The starting design is a 114-residue nanobody (VHH), modelled with all three CDRs against a strand and the neighbouring loops of Ypar27, a protein from Gammaproteobacteria.

Target sequence: MGRYDGPHFSTENEDVVSIWVATCPLTEIPDEYFEDNHDENDDTPFNQFSSDFGFGYYDHDLVEANRSENSKATSLTELLQPMSYSQSFLAKATQLADSLQIKESSYIFILYNFKYCQKTTGISESKYMRFLGVFPYVRAS

Starting nanobody: DVQLQESGGGLVQAGGSLRLSCAASGSISGFRNVGWWRQAPGKEREFVARILRKRITDLADSVKGRFTISIDSAENTLALQMNRLKPEDTAVYYCFAVGNRVYWGQGTQVTVSS

Folding the sequences together gives this model.
């Protein structure tokens, strides 16, 4: 882990996923938005995405993401369905998205075993991404 | 950017066997969610099998007991062994890997004749 002095949301004790959705076509998001800074001695967040949402670090081994074809928005069901353990959280995620009037997106970014807390950061949205929510998941047998 | 290339599709009689392979331009064992989906004519793409975290296999109910998924680290390939094939297994089979996005192969046709 780095020396970042802000909040840490990774968790070993809860099987949860934190989900973000793009609010614009993926082609409008800078290529480097999710790319790590290569300076591991820096007290800054991994990338602009983590900086925008007020945290520094996450386990890159616990990232999954998906994009729509041709950058046209598609249903969240289509984007989430290939994700690990998605059968256990897909219904809840789409229900919450519907209540927030989020029907479709061009890109999703998911952190497993990461419990983002909007109350702590005060941040639900960046220029490019919106935090959807935290959802329990069940590991496959 | 990861390139996935399927092989091993073809025509087989019902009850027969077929082995699909998927080669990756990067290390296949570096993906924690890799597998196969298929799409029959006029139907939506459906999940077939996957390996999670390099050790947990997850198979669709319709193929349990007949299909086996594995990673060959020496060949850097993902394999799908399909036994006791049925006409309803006829579809285009797509390799997939999940990382910073979902990577899909071009697909390979499997046709099971009665």
């Amino acid at each position: 882990m780095g020396r970042y002095d802000g909040p840490h949301f990774s968790t070993e004790n809860e099987d949860v996923v934190s989900i973000w959705v793009a609010t614009c076509p993926l082609t409008e998001i800078p290529d480097e938005y999710f790319e790590d800074n290569h300076d591991e001695n820096d007290d800054t967040p991994f990338n602009q995405f983590s900086s925008d949402f007020g945290f520094g670090y996450y386990d890159h081994d616990l990232v999954e993401a998906n994009r729509s074809e041709n950058s046209k928005a598609t249903s969240l069901t289509e984007l989430l369905q290939p994700m690990s353990y998605s059968q256990s959280f897909l219904a809840k995620a789409t229900q919450l998205a519907d209540s927030l009037q989020i029907k479709e997106s061009s890109y999703i970014f998911i952190l497993y075993n990461f419990k983002y807390c909007q109350k702590t950061t005060g941040i639900s949205e960046s220029k490019y991404m919106r935090f959807l929510g935290v959802f329990p998941y069940v590991r496959a047998s | 950017d990861v390139q996935l290339q399927e092989s091993g599709g073809g025509l087989v009689q019902a009850g027969g066997s077929l082995r699909l392979s998927c080669a990756a331009s990067g290390s296949i064992s570096g993906f924690r969610n890799v597998g196969w989906w298929r799409q029959a004519p006029g139907k939506e793409r459906e999940f077939v099998a996957r390996i999670l975290r390099k050790r947990i296999t997850d198979l669709a109910d319709s193929v349990k007991g007949r299909f086996t998924i594995s990673i060959d680290s020496a060949e850097n390939t993902l394999a799908l062994q399909m036994n006791r094939l049925k006409p309803e297994d006829t579809a285009v089979y797509y390799c997939f890997a999940v990382g910073n996005r979902v990577y899909w192969g071009q697909g390979t046709q499997v046709t099971v004749s009665s």

All structures and binding outcomes here are computed predictions, not measurements. Numbering is sequential along each chain rather than by an antibody scheme, and residues belong to the binder unless marked as the target's.

In CDR3, Gly99 pairs its backbone with target Ala65, Val98 rests on target Glu64, and Val102 lies against target Asn66 and Pro82. That proline is a hub: Trp37 leans on it, while Asn33 and Arg50 hydrogen-bond to its backbone. Arg32 forms a salt bridge with target Asp61, and Leu52 covers target Ser84 and Tyr85.

## Round 1: Leu52Tyr and Ile56Leu

In the prediction, Leu52Tyr with Ile56Leu renders the binder about as sticky toward the target as before. In CDR2, Tyr52 keeps leucine's contact with target Ser84 and Tyr85 and adds a hydrogen bond to the latter's backbone. Leu56 settles against target Ala140, which isoleucine only grazes. Meanwhile Asn33 loses its hydrogen bond to target Glu64, possibly offsetting these gains. The starting design remains the running best.

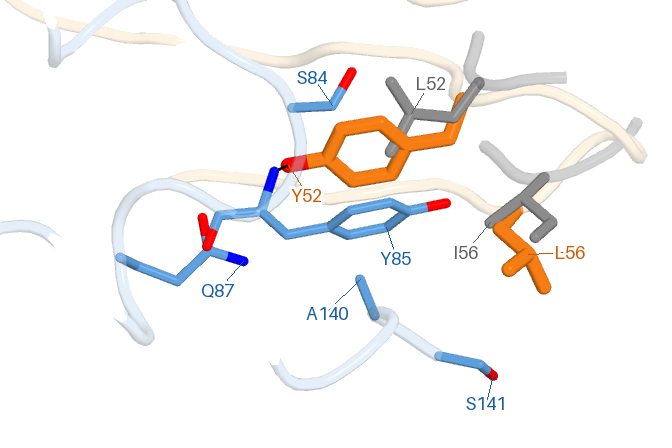
Leu52Tyr and Ile56Leu near target Ser84, Tyr85 and Ala140, with old side chains gray, new ones orange and target residues blue. In every panel, a dashed line is a polar contact in that particular model; the text follows the consensus of the predictions, so the two can differ.

## Round 2: Val98Lys

Per the model, binding after Val98Lys moves sharply downward relative to the running best. Valine lies against target Glu64, so a lysine might seem a natural salt-bridge partner, yet the variant cannot be placed reliably. Perhaps this CDR3 site needs a compact nonpolar group and cannot accommodate a long, charged one. Val98 stays.

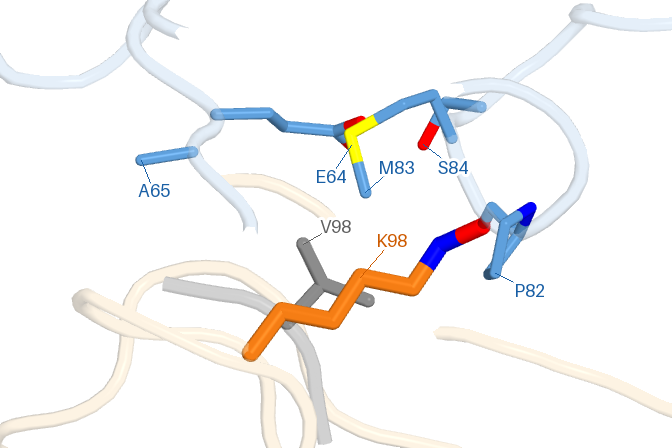
Val98Lys near target Glu64, Ala65 and Met83.

## Round 3: Lys54Asp and Asn100Arg

Lys54Asp with Asn100Arg is predicted to make a tighter binder than the running best. Lys54 in CDR2 has no stable partner, whereas aspartate forms a salt bridge with target Arg139. In CDR3, Asn100's backbone hydrogen bond to target Tyr107 gives way to arginine lying against target Phe34, and elsewhere Arg32 loses its bond to the backbone of target Asp61. Better charge matching and arginine's longer reach could each contribute. Both substitutions are carried forward.

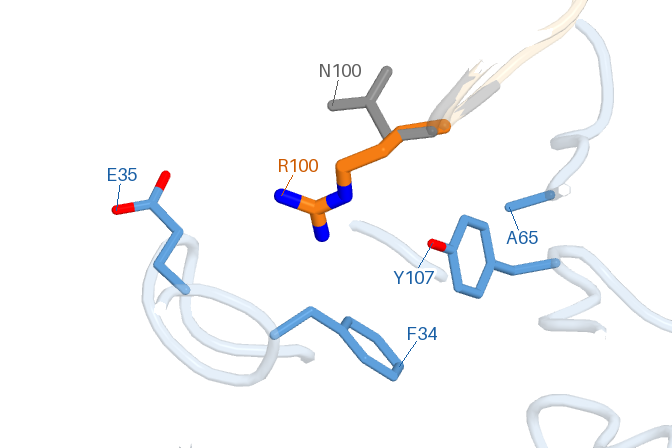
Asn100Arg near target Phe34, Ala65 and Tyr107.

## Round 4: Arg50Leu and Val102Lys

From what the model says, Arg50Leu with Val102Lys likely diminishes binding a great deal. No dependable bound arrangement emerges. Both original residues engage target Pro82: leucine cannot replace the hydrogen bond from Arg50 in CDR2, and lysine puts a charge where Val102 offers a nonpolar surface. Either could be responsible, and neither is kept.

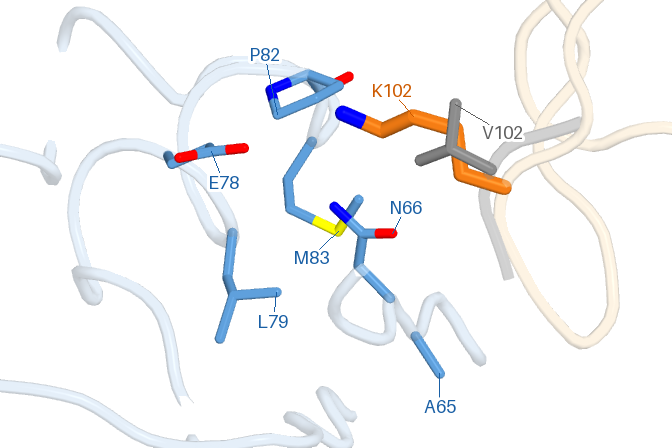
Val102Lys near target Asn66 and Pro82, with the variant laid onto the earlier design's pose.

## Round 5: Arg50Thr and Gly99Lys

With Arg50Thr and Gly99Lys, the binder is expected to bind the target less avidly. The short threonine loses arginine's hydrogen bond to the backbone of target Pro82. Lys99 preserves glycine's backbone pairing with target Ala65, and Arg100 picks up contact with target His60. The lost bond makes position 50 the likelier culprit, though the pair does not isolate it. Both are dropped.

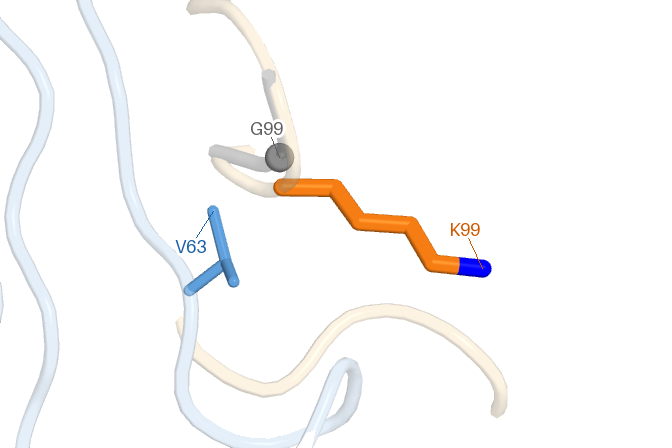
Gly99Lys beside target Val63.

## Round 6: Arg50Gln

The computed outcome of Arg50Gln is a strongly destabilized complex. In place of a pose with Arg50 bonded to target Pro82, there is no trustworthy placement at all. Glutamine can donate hydrogen bonds but is shorter and neutral, which suggests that polarity alone cannot replace arginine's reach or charge. Arg50 stays.

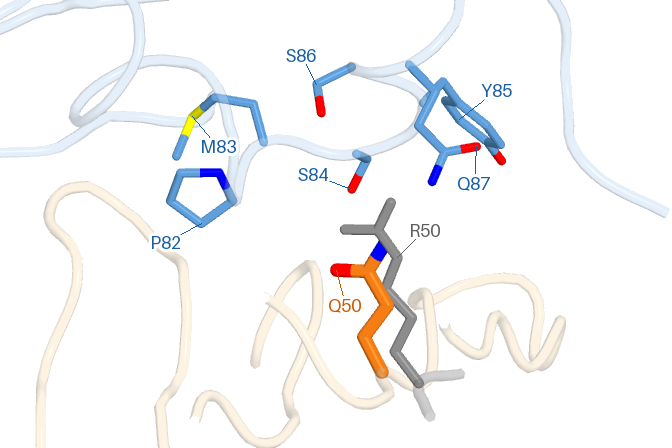
Arg50Gln near target Pro82, Met83 and Gln87.

## Round 7: Leu52Tyr

As modelled, Leu52Tyr alone renders the binder stickier toward the target. Tyrosine covers target Ser84 and Tyr85 as leucine does, and also hydrogen-bonds to the backbone of target Tyr85, a plausible benefit of a ring tipped with a hydroxyl. Elsewhere, Arg32 regains its bond to the backbone of target Asp61 and forms a salt bridge with target Glu64, while Arg53 pairs with target Asp61.

Tyr52 joins the running best. Round 1 has the same substitution with a companion and on a different background, so context apparently matters.

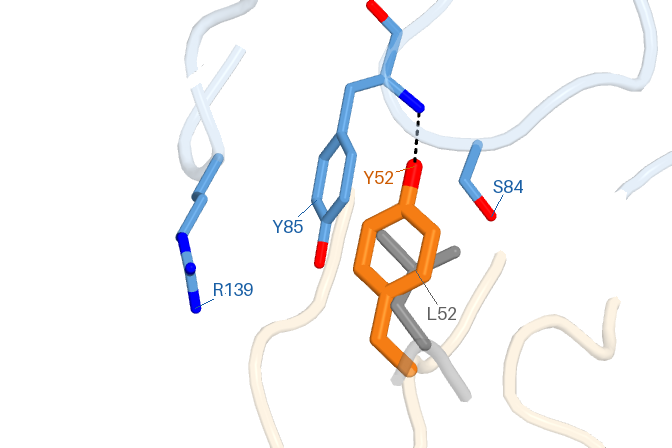
Leu52Tyr near target Ser84, Tyr85 and Arg139.

## Round 8: Gly99Arg, Arg101Glu and Val102Ala

Per the model, binding after Gly99Arg, Arg101Glu and Val102Ala moves upward. Arg101 sits close to the like charge of target Arg67, whereas Glu101 forms a salt bridge with it and both touches and hydrogen-bonds to target Tyr107. The backbone pairing with target Ala65 shifts from position 99 to Arg100 and Ala102. Ala102 keeps valine's contact with target Asn66, and Arg99 only brushes target Val63.

Phe96 and Trp104 now meet target Pro82, while Arg50 loses its bonds to the target backbone and Val98 its contact with target Met83. The charge reversal is an appealing explanation, but CDR3 rearranges broadly, so the credit is shared. All three are carried forward.

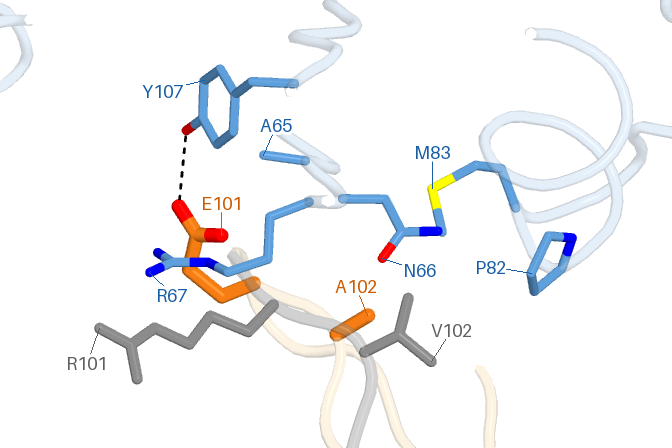
Val102Ala and Arg101Glu near target Ala65, Asn66, Arg67 and Tyr107.

## Round 9: Phe31Leu

Phe31Leu is predicted to make a far looser binder than the running best. Neither side chain at this CDR1 position has a lasting target contact, so direct interactions do not explain the result. Elsewhere, Arg100 loses its pairing with target Ala65, Phe96 leaves target Pro82 and Arg32 no longer rests on target Glu64, although Arg50 regains its bonds to the target backbone. The aromatic ring may support the loops from within. Phe31 stays.

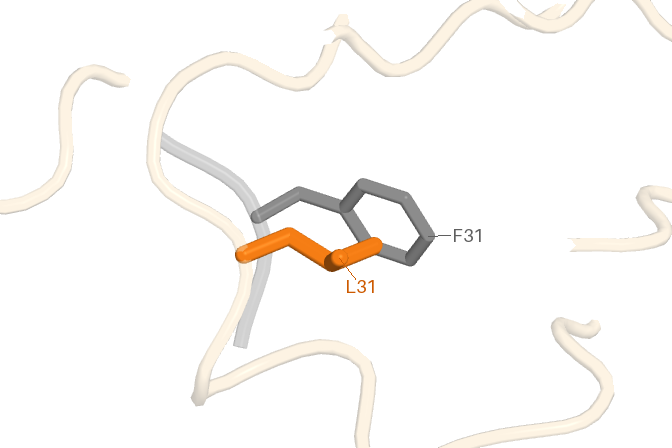
Phe31Leu, with no target residue close enough to be drawn.

## Round 10: Arg50Met and Asp54Trp

From what the model says, Arg50Met with Asp54Trp likely diminishes binding severely. In the running best, Arg50 only skims the target around Pro82, and Asp54 just reaches target Tyr85. Even so, the variant finds no convincing pose. Replacing charged CDR2 residues with hydrophobic ones may upset the local structure or electrostatics, but the contacts explain little. Both are discarded.

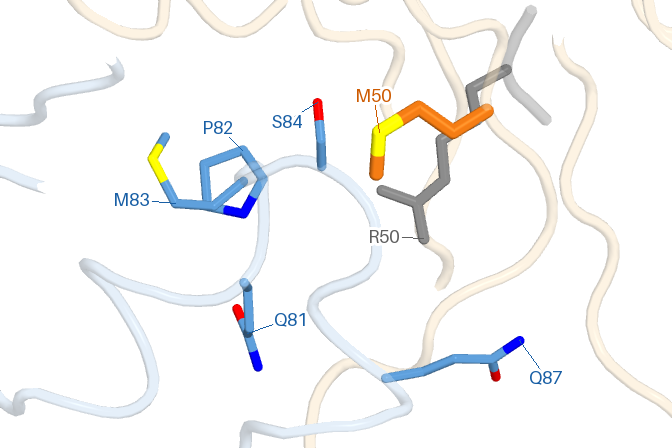
Arg50Met near target Gln81, Pro82, Met83 and Gln87.

## Round 11: Tyr52Ser, Phe96Leu and Arg100Ser

With Tyr52Ser, Phe96Leu and Arg100Ser, the binder is expected to bind much less avidly. Ser52 loses tyrosine's hold on target Ser84 and Tyr85. Ser100 keeps the backbone pairing with target Ala65 but lacks arginine's contact with target Val63 and its hydrogen bond to the backbone of target Phe34. Leu96 still meets target Pro82, while Asn33 and Glu101 lose hydrogen bonds. The serines are probably too short for these sites, though no single cause is isolated. None is kept.

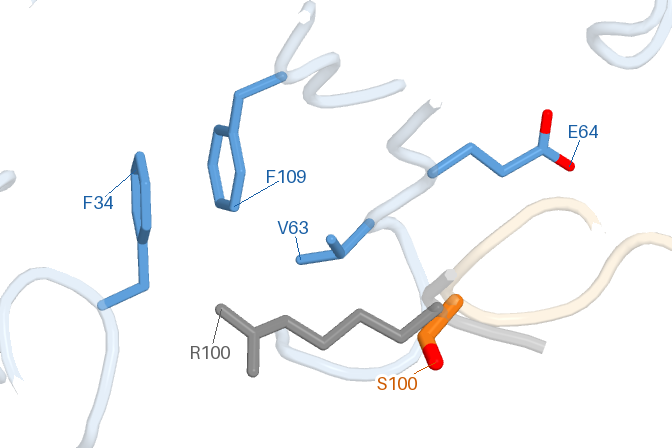
Arg100Ser near target Phe34, Val63 and Phe109.

## Round 12: Val98Phe, Arg99Trp and Glu101Arg

The computed outcome of Val98Phe, Arg99Trp and Glu101Arg is a greatly destabilized complex. Without a reliable pose, only the old contacts offer clues. The large rings may crowd target Val63 and Glu64, and Arg101 would trade the salt bridge to target Arg67 for repulsion. The running best is unchanged.

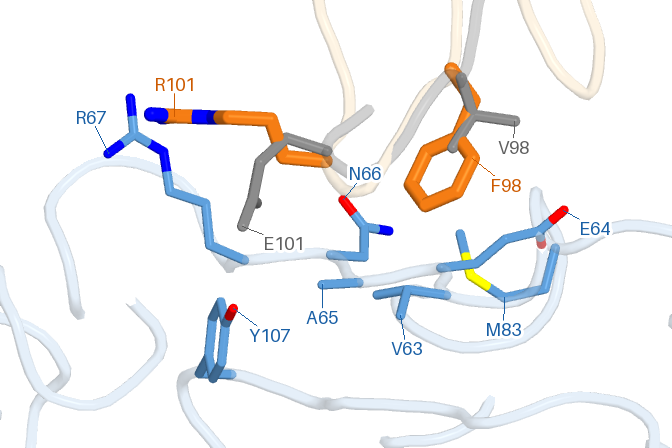
Val98Phe and Glu101Arg near target Glu64, Arg67 and Tyr107.

## Round 13: Ile56Leu and Arg100Leu

In the prediction, Ile56Leu with Arg100Leu renders the binder far less sticky. Leu56 reaches target Ala140, where isoleucine merely brushes target Ser141. Leu100 keeps the backbone pairing with target Ala65 and lies against target Val63 and Glu64, but cannot make arginine's hydrogen bond to the backbone of target Phe34. New contacts from Arg32, Arg50 and Asp58 apparently do not compensate. Both are dropped.

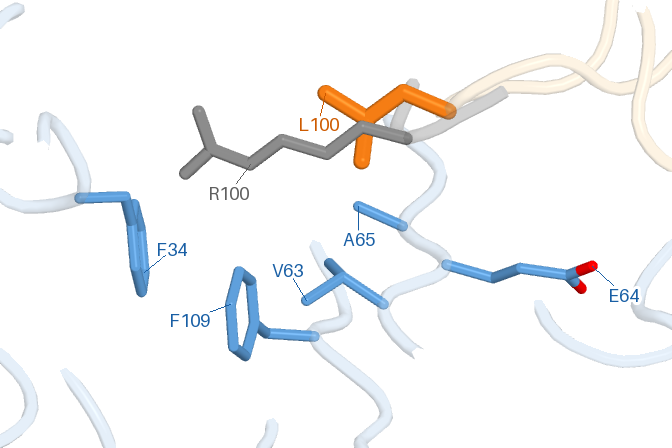
Arg100Leu near target Phe34, Val63 and Glu64.

## Round 14: Ile56Leu

Per the model, binding after Ile56Leu alone moves neither up nor down appreciably. Leucine again swaps a glancing touch on target Ser141 for contact with target Ala140, near the chain's end, where extra packing may be worth little. Ile56 stays. This points to Arg100Leu as the main cause of the drop in round 13, and suggests that arginine's charged, hydrogen-bonding tip matters there.

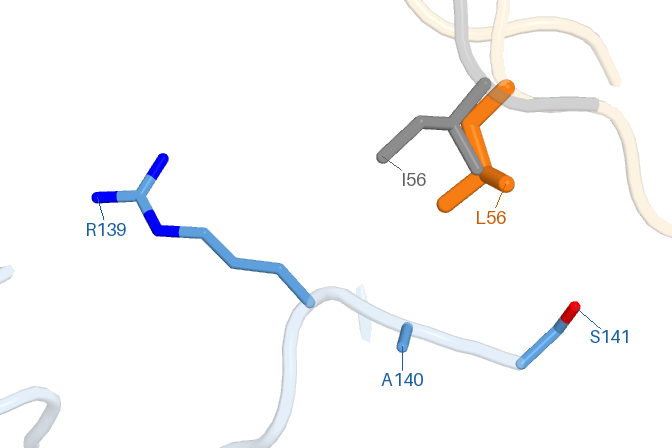
Ile56Leu near target Arg139, Ala140 and Ser141.

## Round 15: Tyr52Phe and Glu101Tyr

Tyr52Phe with Glu101Tyr is predicted to make a much looser binder than the running best. Phe52 still covers target Ser84 and Tyr85 but has no hydroxyl for the backbone hydrogen bond. Tyr101 rests on target Ala65 and Tyr107, giving up the hydrogen bond to the latter and the salt bridge to target Arg67. Since packing survives at both sites, the lost polar interactions are the likely cost, in unknown proportions. Neither is kept.

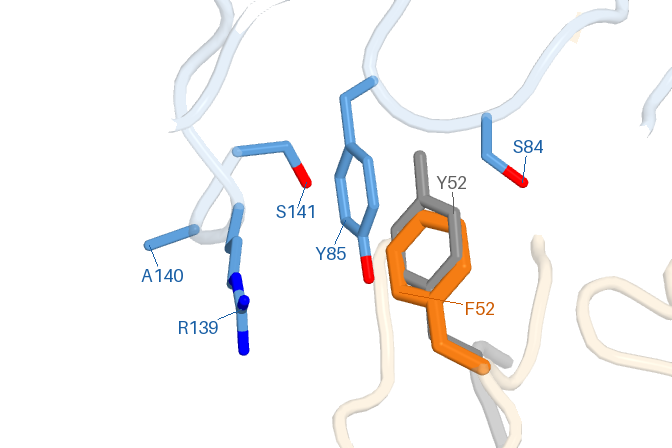
Tyr52Phe near target Ser84 and Tyr85.

## Round 16: Ile56Leu and Val98Ile

From what the model says, Ile56Leu with Val98Ile likely has little or no effect on binding. Leu56 again meets target Ala140, while Ile98 keeps valine's contact with target Glu64 and extends to target Met83. Position 98 seems to tolerate a slightly larger branched, nonpolar side chain without profiting from it. The running best stands.

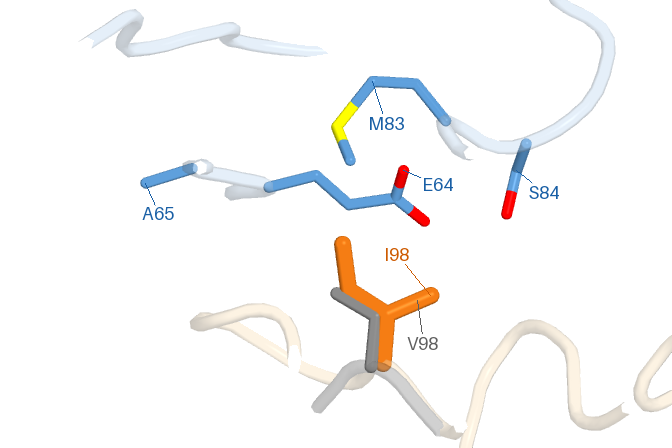
Val98Ile near target Glu64 and Met83.

## Round 17: Arg50Thr

With Arg50Thr, the binder is expected to bind far less avidly. Arginine's light touch around target Pro82 disappears, and Tyr52 loses its bond to the backbone of target Tyr85, although Asp54 gains interactions with target Tyr85 and Arg139. Arg50's own contacts are too faint to explain so large a drop, so it may act through its charge or by positioning its neighbours. It is retained.

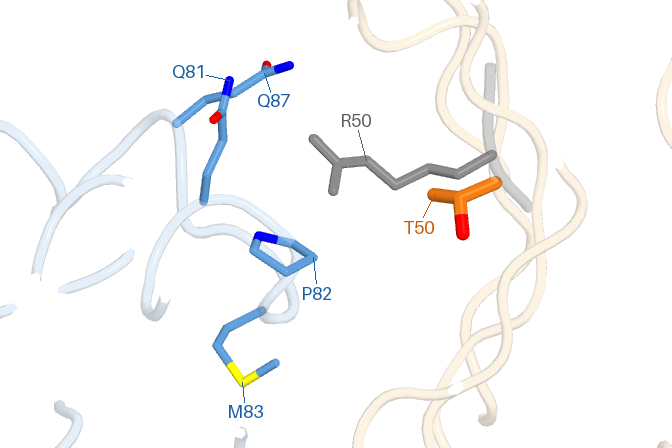
Arg50Thr near target Gln81, Pro82, Met83 and Gln87.

## What the predictions favor

The overall best is the round 8 design, carrying Leu52Tyr, Lys54Asp, Gly99Arg, Asn100Arg, Arg101Glu and Val102Ala. It is predicted to bind far better than the start, with moderate confidence in the modelled interface.

Final nanobody: DVQLQESGGGLVQAGGSLRLSCAASGSISGFRNVGWWRQAPGKEREFVARIYRDRITDLADSVKGRFTISIDSAENTLALQMNRLKPEDTAVYYCFAVRREAYWGQGTQVTVSS

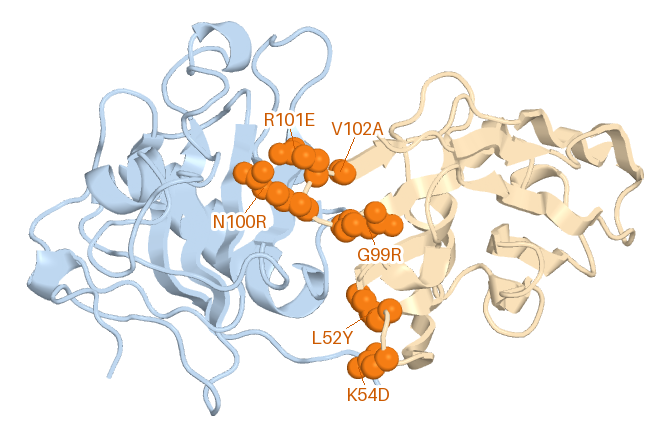
The whole final complex, with the target pale blue, the binder pale orange and the side chains that differ from the start as orange spheres.

The predictions favor a CDR3 that pairs its backbone with target Ala65, with arginine at 100 reaching the backbone of target Phe34 and glutamate at 101 facing target Arg67 and Tyr107. Position 98 suits valine or isoleucine. In the favored pose, Trp37, Phe96 and Trp104 gather around target Pro82, Arg32 pairs with target Glu64, Asn33 hydrogen-bonds to target Pro82 and Ser84, and Asp58 to target Gln87. Tyrosine at 52 supplies both packing and a hydrogen bond at target Tyr85.

They also favor keeping Phe31 and Arg50, despite their scant direct contact, while extra packing from position 56 brings no clear gain. The changes to avoid are lysine at 98 and, judging from combined substitutions, bulky rings at 98 and 99, a positive charge facing target Arg67, and side chains at 52, 100 or 101 that keep the packing but give up the polar interactions.